Client: The target is the catalytic domain of a resolvase/invertase-type recombinase from Clostridium: MININGKISIYIRKENKLENLKTGYGRLQWLKYELEDNKETVNIFVDEYKKCSKMIELIKEIKEGSIDNLLIWSIDDIDKDYVAELANVITKYEIPIISFCESSSWINHVINESIKVA

The starting design is an 89-residue minibinder: GRKERLEKKKEIIKKMKKLVENMPAASKLLQDAIEFIEKKIEEEEDEEDEEEVEEMLVDLYYAVKPRGEMPEYRKFPEEFYKLMEKLLQ

The predicted pose of the binder on its target:
Amino acid sequence: MININGKISIYIRKENKLENLKTGYGRLQWLKYELEDNKETVNIFVDEYKKCSKMIELIKEIKEGSIDNLLIWSIDDIDKDYVAELANVITKYEIPIISFCESSSWINHVINESIKVA
Amino acid sequence: GRKERLEKKKEIIKKMKKLVENMPAASKLLQDAIEFIEKKIEEEEDEEDEEEVEEMLVDLYYAVKPRGEMPEYRKFPEEFYKLMEKLLQ
């Protein structure tokens, strides 16, 4: 896993319209707990159930150079329609991706399989 | 009614707590979450309290849901997930 020297950005998408994420034991709170010992500023992108507007914004900010590292809960949070595009931009701009649920080898395997050759 | 649903929730959460206590890989965070939710269920008095509990249960469900390569503490028996689903009914 690449050492994280910059800011960490979080992307997460609600998996059910009733999911809050922010109760004391919701997925977003678990991610924040994992970052408590890190000294960085965190940008948090939260999509509502079945929405992708924050994924679109994340991709834009990656292209603008505003993102140093990406933390996700699971590859399942990334809409299938955006997996290839996200994989290409994080690879092009050299953005490390860390998953809470998947190992580094697995998430990087998924990213590499999703990359479109230019 | 709400009182019947409350008694079911009390029964189910106790079973879940017992399952987690018997698992060597159960995290302290998960055990604390179940205990906190159990206390909230015991304190439930009206539909607003019931809604608050439901939000916590939905959030916990997706936090423990099996997916990809889960951390070691996620090794729960199928019964645990069935109990979670019953609580959300």

How does it sit?

Consultant: All structures and outcomes here come from computer prediction, with nothing measured at the bench. The binder's second helix lays Leu29, Ala33 and Phe36 against the target's Tyr25. From its third helix, Asp59 hydrogen-bonds to the target's loop from Asn20 to Thr23, and Tyr62 to the target's Asn16. In the binder loop that follows, Lys65 and Arg67 form salt bridges with the target's Glu15.

Client: What happens if that loop takes Glu69 to Lys and Tyr73 to Lys?

Consultant: Glu69 hydrogen-bonds to the target's Ser103, and Tyr73 grazes the target's Phe100. The variant is a better predicted binder and becomes the current lead. Neither lysine makes a firm contact, but the binder's Ala25, Ala26 and Lys28 now meet the target's Glu34, Trp30 and Tyr33, respectively. That may explain the gain, though this variant cannot separate the two mutations.

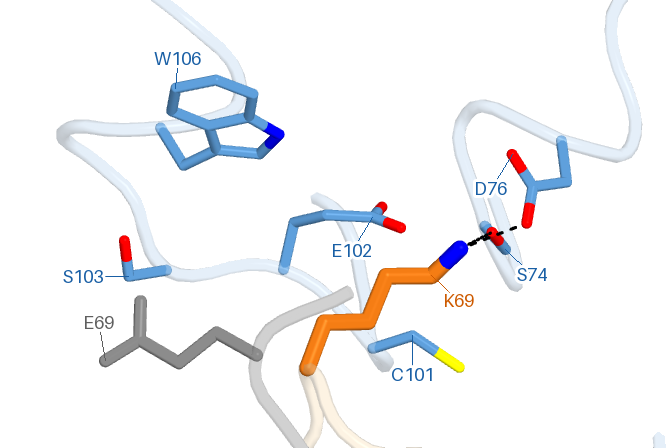
Glu69 to Lys, with the old side chain gray, the new one orange, and target residues, including Cys101, Glu102 and Ser103, blue. The close-ups each come from a single predicted structure, whose polar contacts are dashed; a bond that most other predictions lack is treated as absent in the text.

Client: How about Leu29 to Val with Tyr62 to Ile?

Consultant: Leu29 lies against the target's Tyr25, Gln29, Trp30 and Tyr33. Tyr62 rests on the target's Glu15, Asn16 and Glu19, besides making its hydrogen bond. Predicted affinity is far lower. Valine reaches only the target's Trp30 and Tyr33, while isoleucine meets the target's Arg27 but has no polar group for the bond to Asn16. Either loss could contribute.

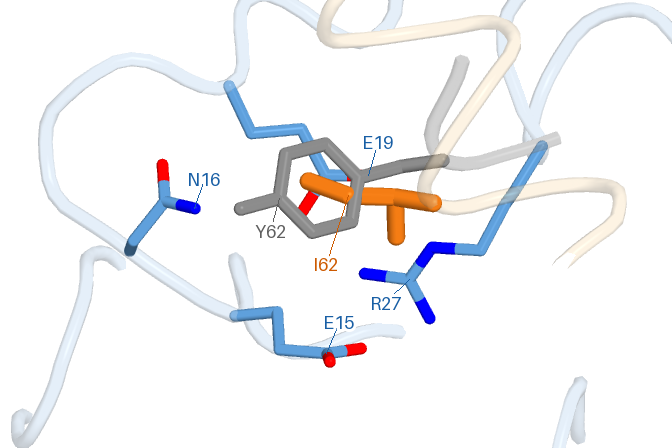
Tyr62 to Ile beside the target's Glu15, Asn16, Glu19 and Arg27.

Client: And Leu19 to Phe, again with Tyr62 to Ile?

Consultant: Leu19, in the first helix, has no lasting contact with the target, while Tyr62 holds the target's Asn16. This variant ranks lower than the current lead. Phe19 also stays off the target, and Ile62 again lets go of Asn16. The shared mutation suggests that a purely hydrocarbon side chain suits this polar patch poorly.

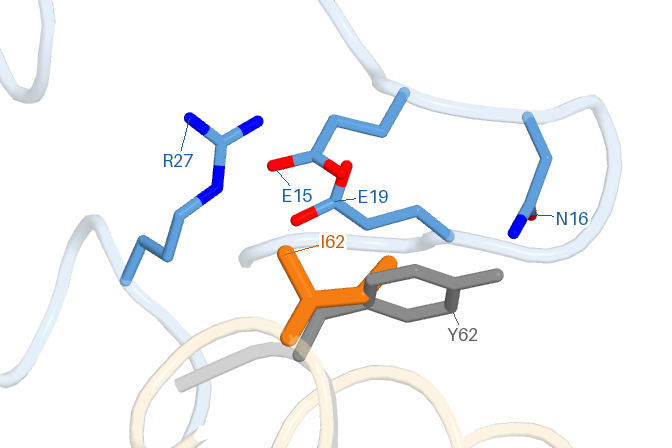
Tyr62 to Ile among the target's Glu15, Asn16, Glu19 and Arg27.

Client: What do Phe36 to Tyr and Arg67 to Val do?

Consultant: Phe36 leans on the target's Tyr25. Arg67 pairs with the target's Glu15 and touches its Trp73 and Cys101, though it lies near the like-charged Arg27. The result is a poorer predicted binder. Tyr36 preserves the ring contact, whereas Val67 keeps only the target's Cys101, so the missing salt bridge is the likelier cause.

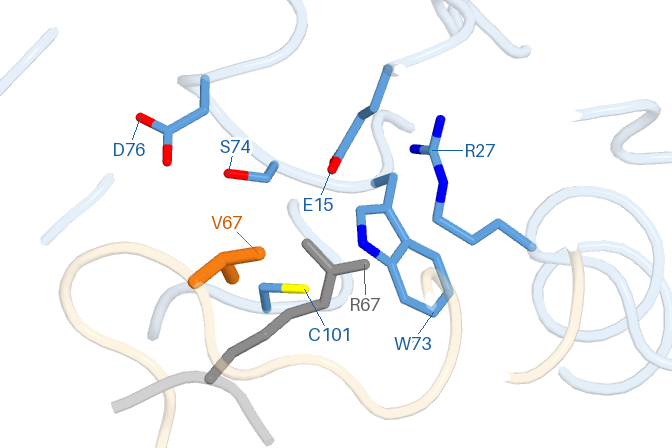
Arg67 to Val near the target's Glu15, Arg27, Trp73 and Cys101.

Client: Suppose the third helix takes Asp59 to Tyr and Tyr62 to Phe.

Consultant: Asp59 hydrogen-bonds to the backbone of the target's Asn20 and Leu21, and to its Thr23; Tyr62 bonds to the target's Asn16. The variant ranks far lower, and the prediction cannot place it reliably, so there are no new contacts to describe. Plausibly a bulky ring cannot replace a small carboxylate against that loop, and phenylalanine also lacks tyrosine's hydroxyl.

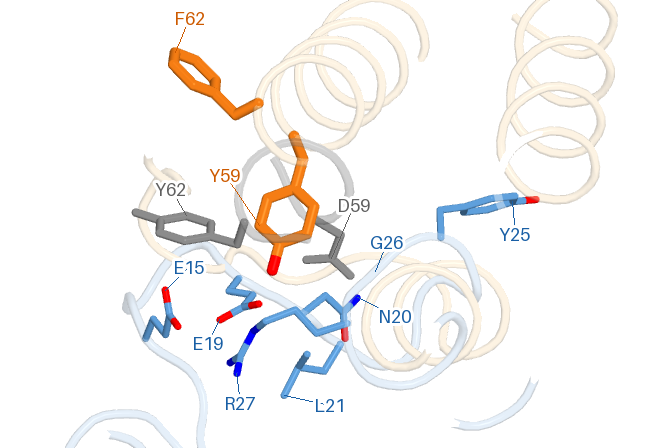
Asp59 to Tyr and Tyr62 to Phe, laid onto the earlier design's pose, near the target's Glu15, Glu19, Asn20 and Leu21.

Client: What about Val58 to Ser with Lys69 to His?

Consultant: Val58, in the third helix, sits against the target's Leu18, and Lys69 only brushes the target's Cys101 and Glu102. Predicted affinity comes out much lower. His69 reaches the target's Trp106, but Ser58 has no stable partner. Losing the hydrophobic contact with that leucine is a reasonable explanation, although histidine may share the blame.

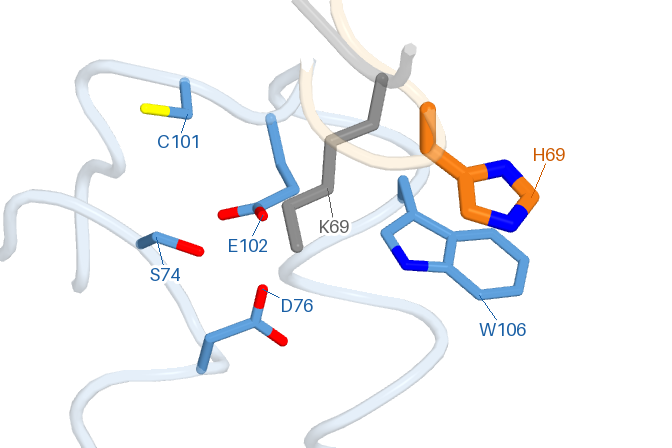
Lys69 to His near the target's Cys101, Glu102 and Trp106.

Client: How does the second helix respond to Ala25 to Tyr and Phe36 to Gly?

Consultant: Ala25 touches the target's Glu34, and Phe36 the target's Tyr25. Together the mutations make a poorer predicted binder. The new tyrosine finds no regular partner, and Gly36 hardly reaches the target's Tyr25. Glycine removes a packing surface and tends to destabilize helices, which could both matter here.

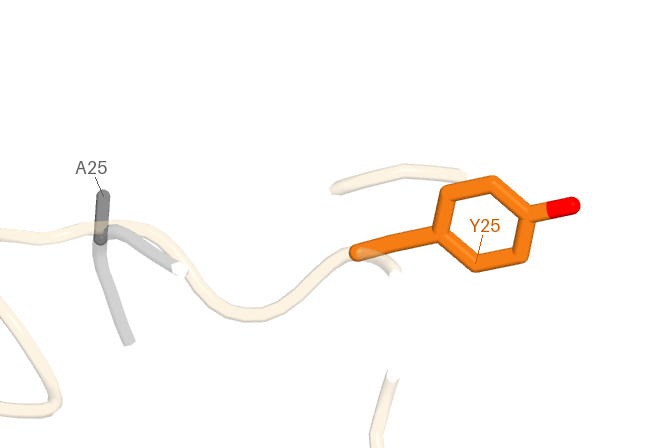
Ala25 to Tyr, with the old binder laid onto the new pose and no target residue close enough to draw.

Client: And Leu29 to Val paired with Pro71 to Lys?

Consultant: Leu29 spans four target residues, as before, while Pro71, in the loop, skims the target's Phe100 and Cys101. Predicted affinity is about the same, and the current lead stays. Val29 keeps the target's Tyr25 and Trp30, and Lys71 hydrogen-bonds to the target's backbone from Ser99 to Cys101. Either valine is tolerated, or the new bonds offset its shorter reach.

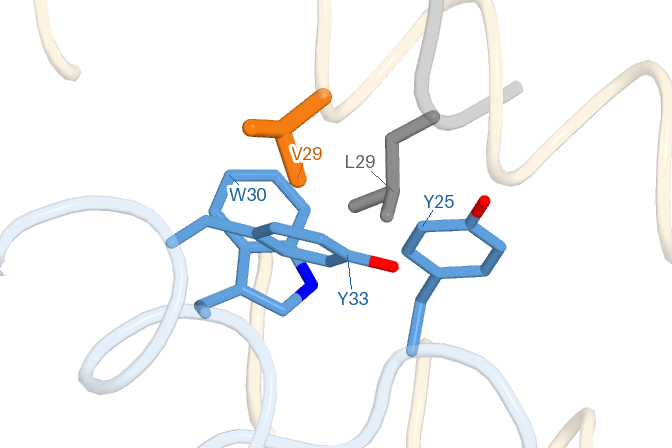
Leu29 to Val, with the old binder laid onto the new pose, beside the target's Tyr25, Trp30 and Tyr33.

Client: What does Lys69 to Glu do alone?

Consultant: Lys69 has just its glancing contacts with the target's Cys101 and Glu102. Restoring the starting glutamate ranks higher, and this becomes the current lead. Glu69 merely grazes the target's Glu102, so the contacts don't explain why. But Tyr73 to Lys is now the only difference from the start, which credits it with the earlier gain.

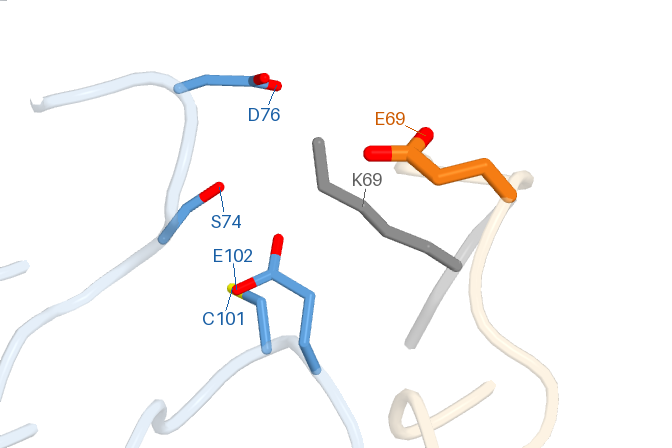
Lys69 to Glu near the target's Ser74, Asp76, Cys101 and Glu102.

Client: How about Lys28 to Arg?

Consultant: Lys28, in the second helix, lies along the target's Tyr33 and forms a salt bridge with its Glu36. The variant ranks about level with the current lead and is not kept. Arginine makes both of the same contacts, so either long, positive side chain seems to serve.

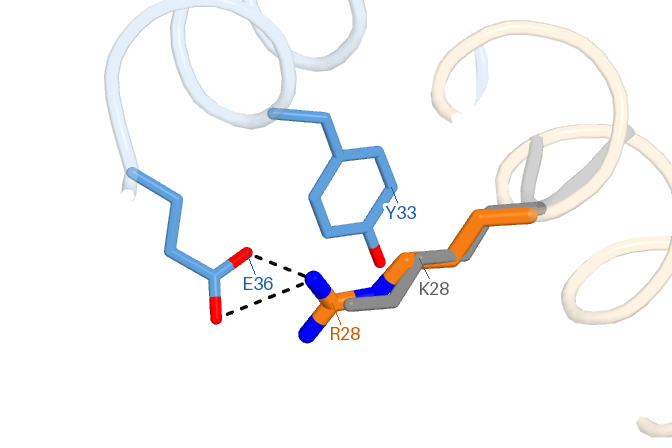
Lys28 to Arg beside the target's Tyr33 and Glu36.

Client: And Met70 to Asn?

Consultant: Met70, in the loop, lightly touches the target's Cys101. With asparagine, predicted affinity is lower. The shorter, polar side chain holds no consistent contact. A longer hydrophobic one may suit this spot, though such a faint contact is thin evidence.

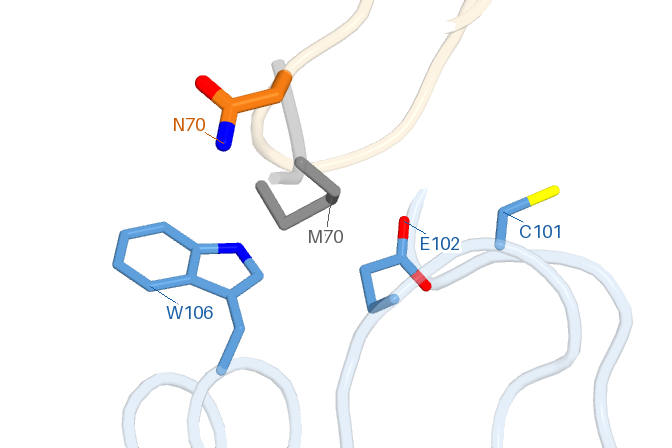
Met70 to Asn near the target's Cys101, Glu102 and Trp106.

Client: What comes of Lys73 to Phe?

Consultant: Lys73 has no persistent target contact in the current lead. The variant is a much poorer predicted binder. Phe73 has none either, but the binder's Ala25 and Ala26 lose their hold on the target's helix around Trp30. The starting tyrosine lacks those contacts too, so a ring here may affect how the binder seats itself; local contacts give no explanation.

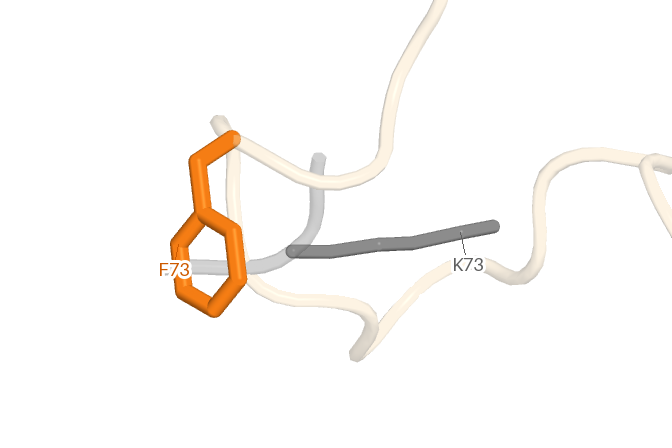
Lys73 to Phe, with the old binder laid onto the new pose and no target residue near enough to show.

Client: What about Lys73 to Asp with Phe76 to Trp?

Consultant: Lys73 is free of the target, while Phe76, further along the loop, rests on the target's Trp30. This pair ranks lower. Neither new residue settles on the target, and Ala25 and Ala26 again lose contact. Tryptophan may be too large for phenylalanine's place, or the charge reversal may be responsible.

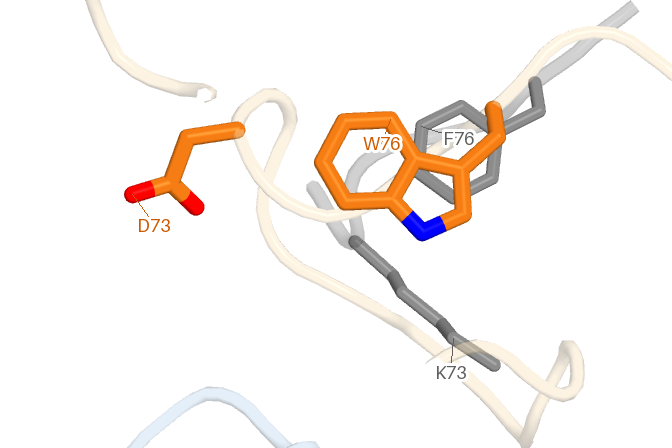
Lys73 to Asp and Phe76 to Trp, with the old binder laid onto the new pose and no target residue close enough to draw.

Client: And Met56 to Tyr with Glu72 to Ser?

Consultant: Met56, in the third helix, presses on the target's Tyr25; Glu72, in the loop, has no regular partner. Predicted affinity is lower. The binder shifts, with Tyr56 against the target's Thr23 and Gly24 instead, and Ser72 still unengaged. A rigid ring may fit less well here than flexible methionine, though serine's part is unknown.

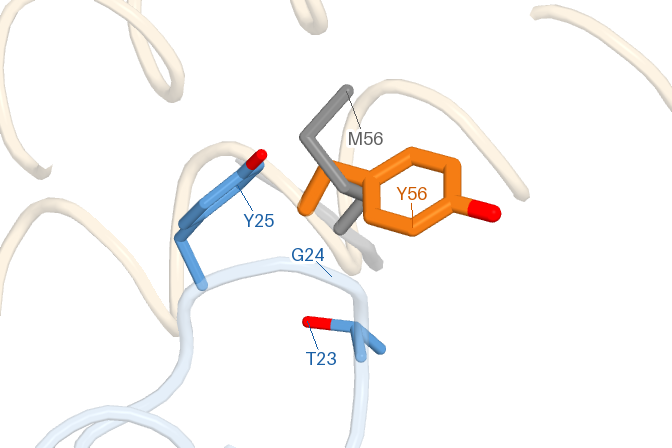
Met56 to Tyr beside the target's Thr23, Gly24 and Tyr25.

Client: What does Met84 to Ala do?

Consultant: Met84 sits in the fourth helix, without a stable target contact. The variant is a better predicted binder and takes over as the current lead. Ala84 makes no such contact either, so the interface offers no explanation. An effect on the binder's own fold is possible.

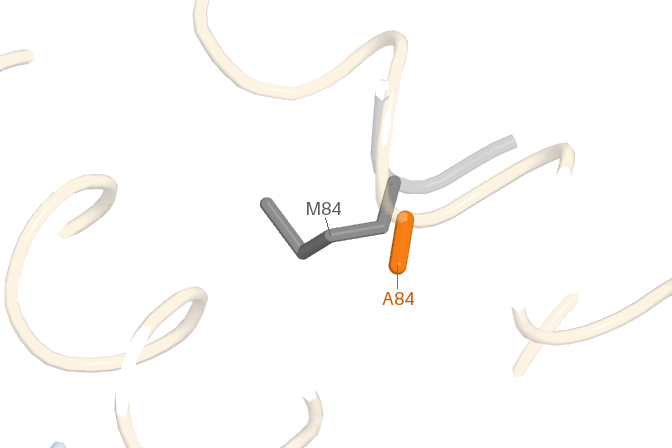
Met84 to Ala, with no target residue near enough to show.

Client: How about Lys28 to Arg together with Tyr62 to His?

Consultant: Lys28 meets the target's Tyr33 and Glu36, and Tyr62 makes its hydrogen bond to the target's Asn16. Predicted affinity is higher, making this the current lead. Arg28 keeps the same partners. His62 bonds to both the target's Glu15 and Asn16 and lies against its Glu19 and Arg27, while Lys73 now bonds to the backbone of the target's Ser99. Since Arg28 alone makes little difference in the earlier lead, the compact, polar histidine probably supplies the gain.

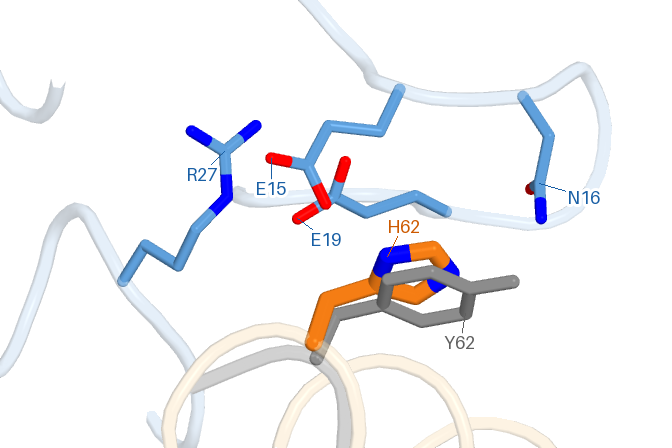
Tyr62 to His among the target's Glu15, Asn16, Glu19 and Arg27.

Client: And His62 to Arg?

Consultant: His62 bridges the target's Glu15 and Asn16. Arginine ranks far lower. It forms a salt bridge with the target's Glu15 but loses Asn16, and the binder's Val58 and Asp59 lose the target's Leu18 and Asn20, respectively. Fit and hydrogen-bond geometry appear to matter more here than complementary charge.

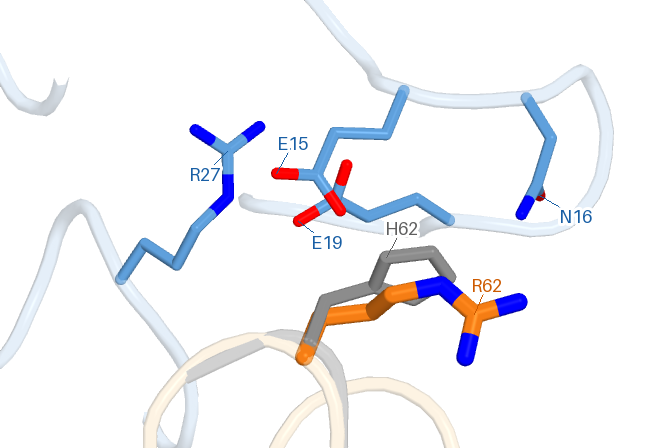
His62 to Arg near the target's Glu15, Asn16, Glu19 and Arg27.

Client: Which design comes out best overall?

Consultant: The one carrying Lys28 to Arg, Tyr62 to His, Tyr73 to Lys and Met84 to Ala. It is a far better predicted binder than the start, with a confidently modelled interface.

Its sequence is: GRKERLEKKKEIIKKMKKLVENMPAASRLLQDAIEFIEKKIEEEEDEEDEEEVEEMLVDLYHAVKPRGEMPEKRKFPEEFYKLAEKLLQ

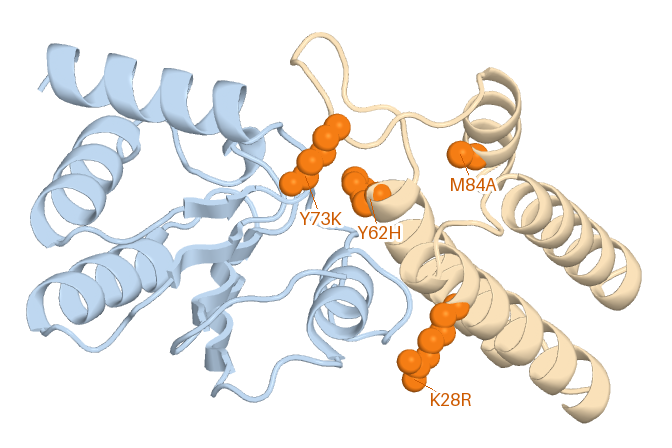
The final complex, with the target pale blue, the binder pale orange, and side chains that differ from the start as orange spheres.

Client: So what does this target want from a binder?

Consultant: Along the target's Glu15 to Thr23, the predictions favor a hydrophobic Val58, a small hydrogen-bonding Asp59, a polar ring at binder position 62, preferably histidine, and positive Lys65 and Arg67. The target's aromatic Tyr25, Trp30 and Tyr33 take hydrophobic packing from the binder's Ala25, Ala26, Leu29, Phe36, Met56 and Phe76, with lysine or arginine at 28 reaching the target's Glu36. In the binder's loop they favor Glu69, Met70 and Lys73, which in the final model hydrogen-bonds to the backbone of the target's Ser99 and Cys101.

They disfavor arginine at binder position 62, asparagine at 70 and an aromatic ring at 73. With less certainty, because those mutations come in pairs, they also argue against isoleucine at 62, bulkier rings at 25, 56, 59 and 76, and trimming the side chains at 36, 58 and 67.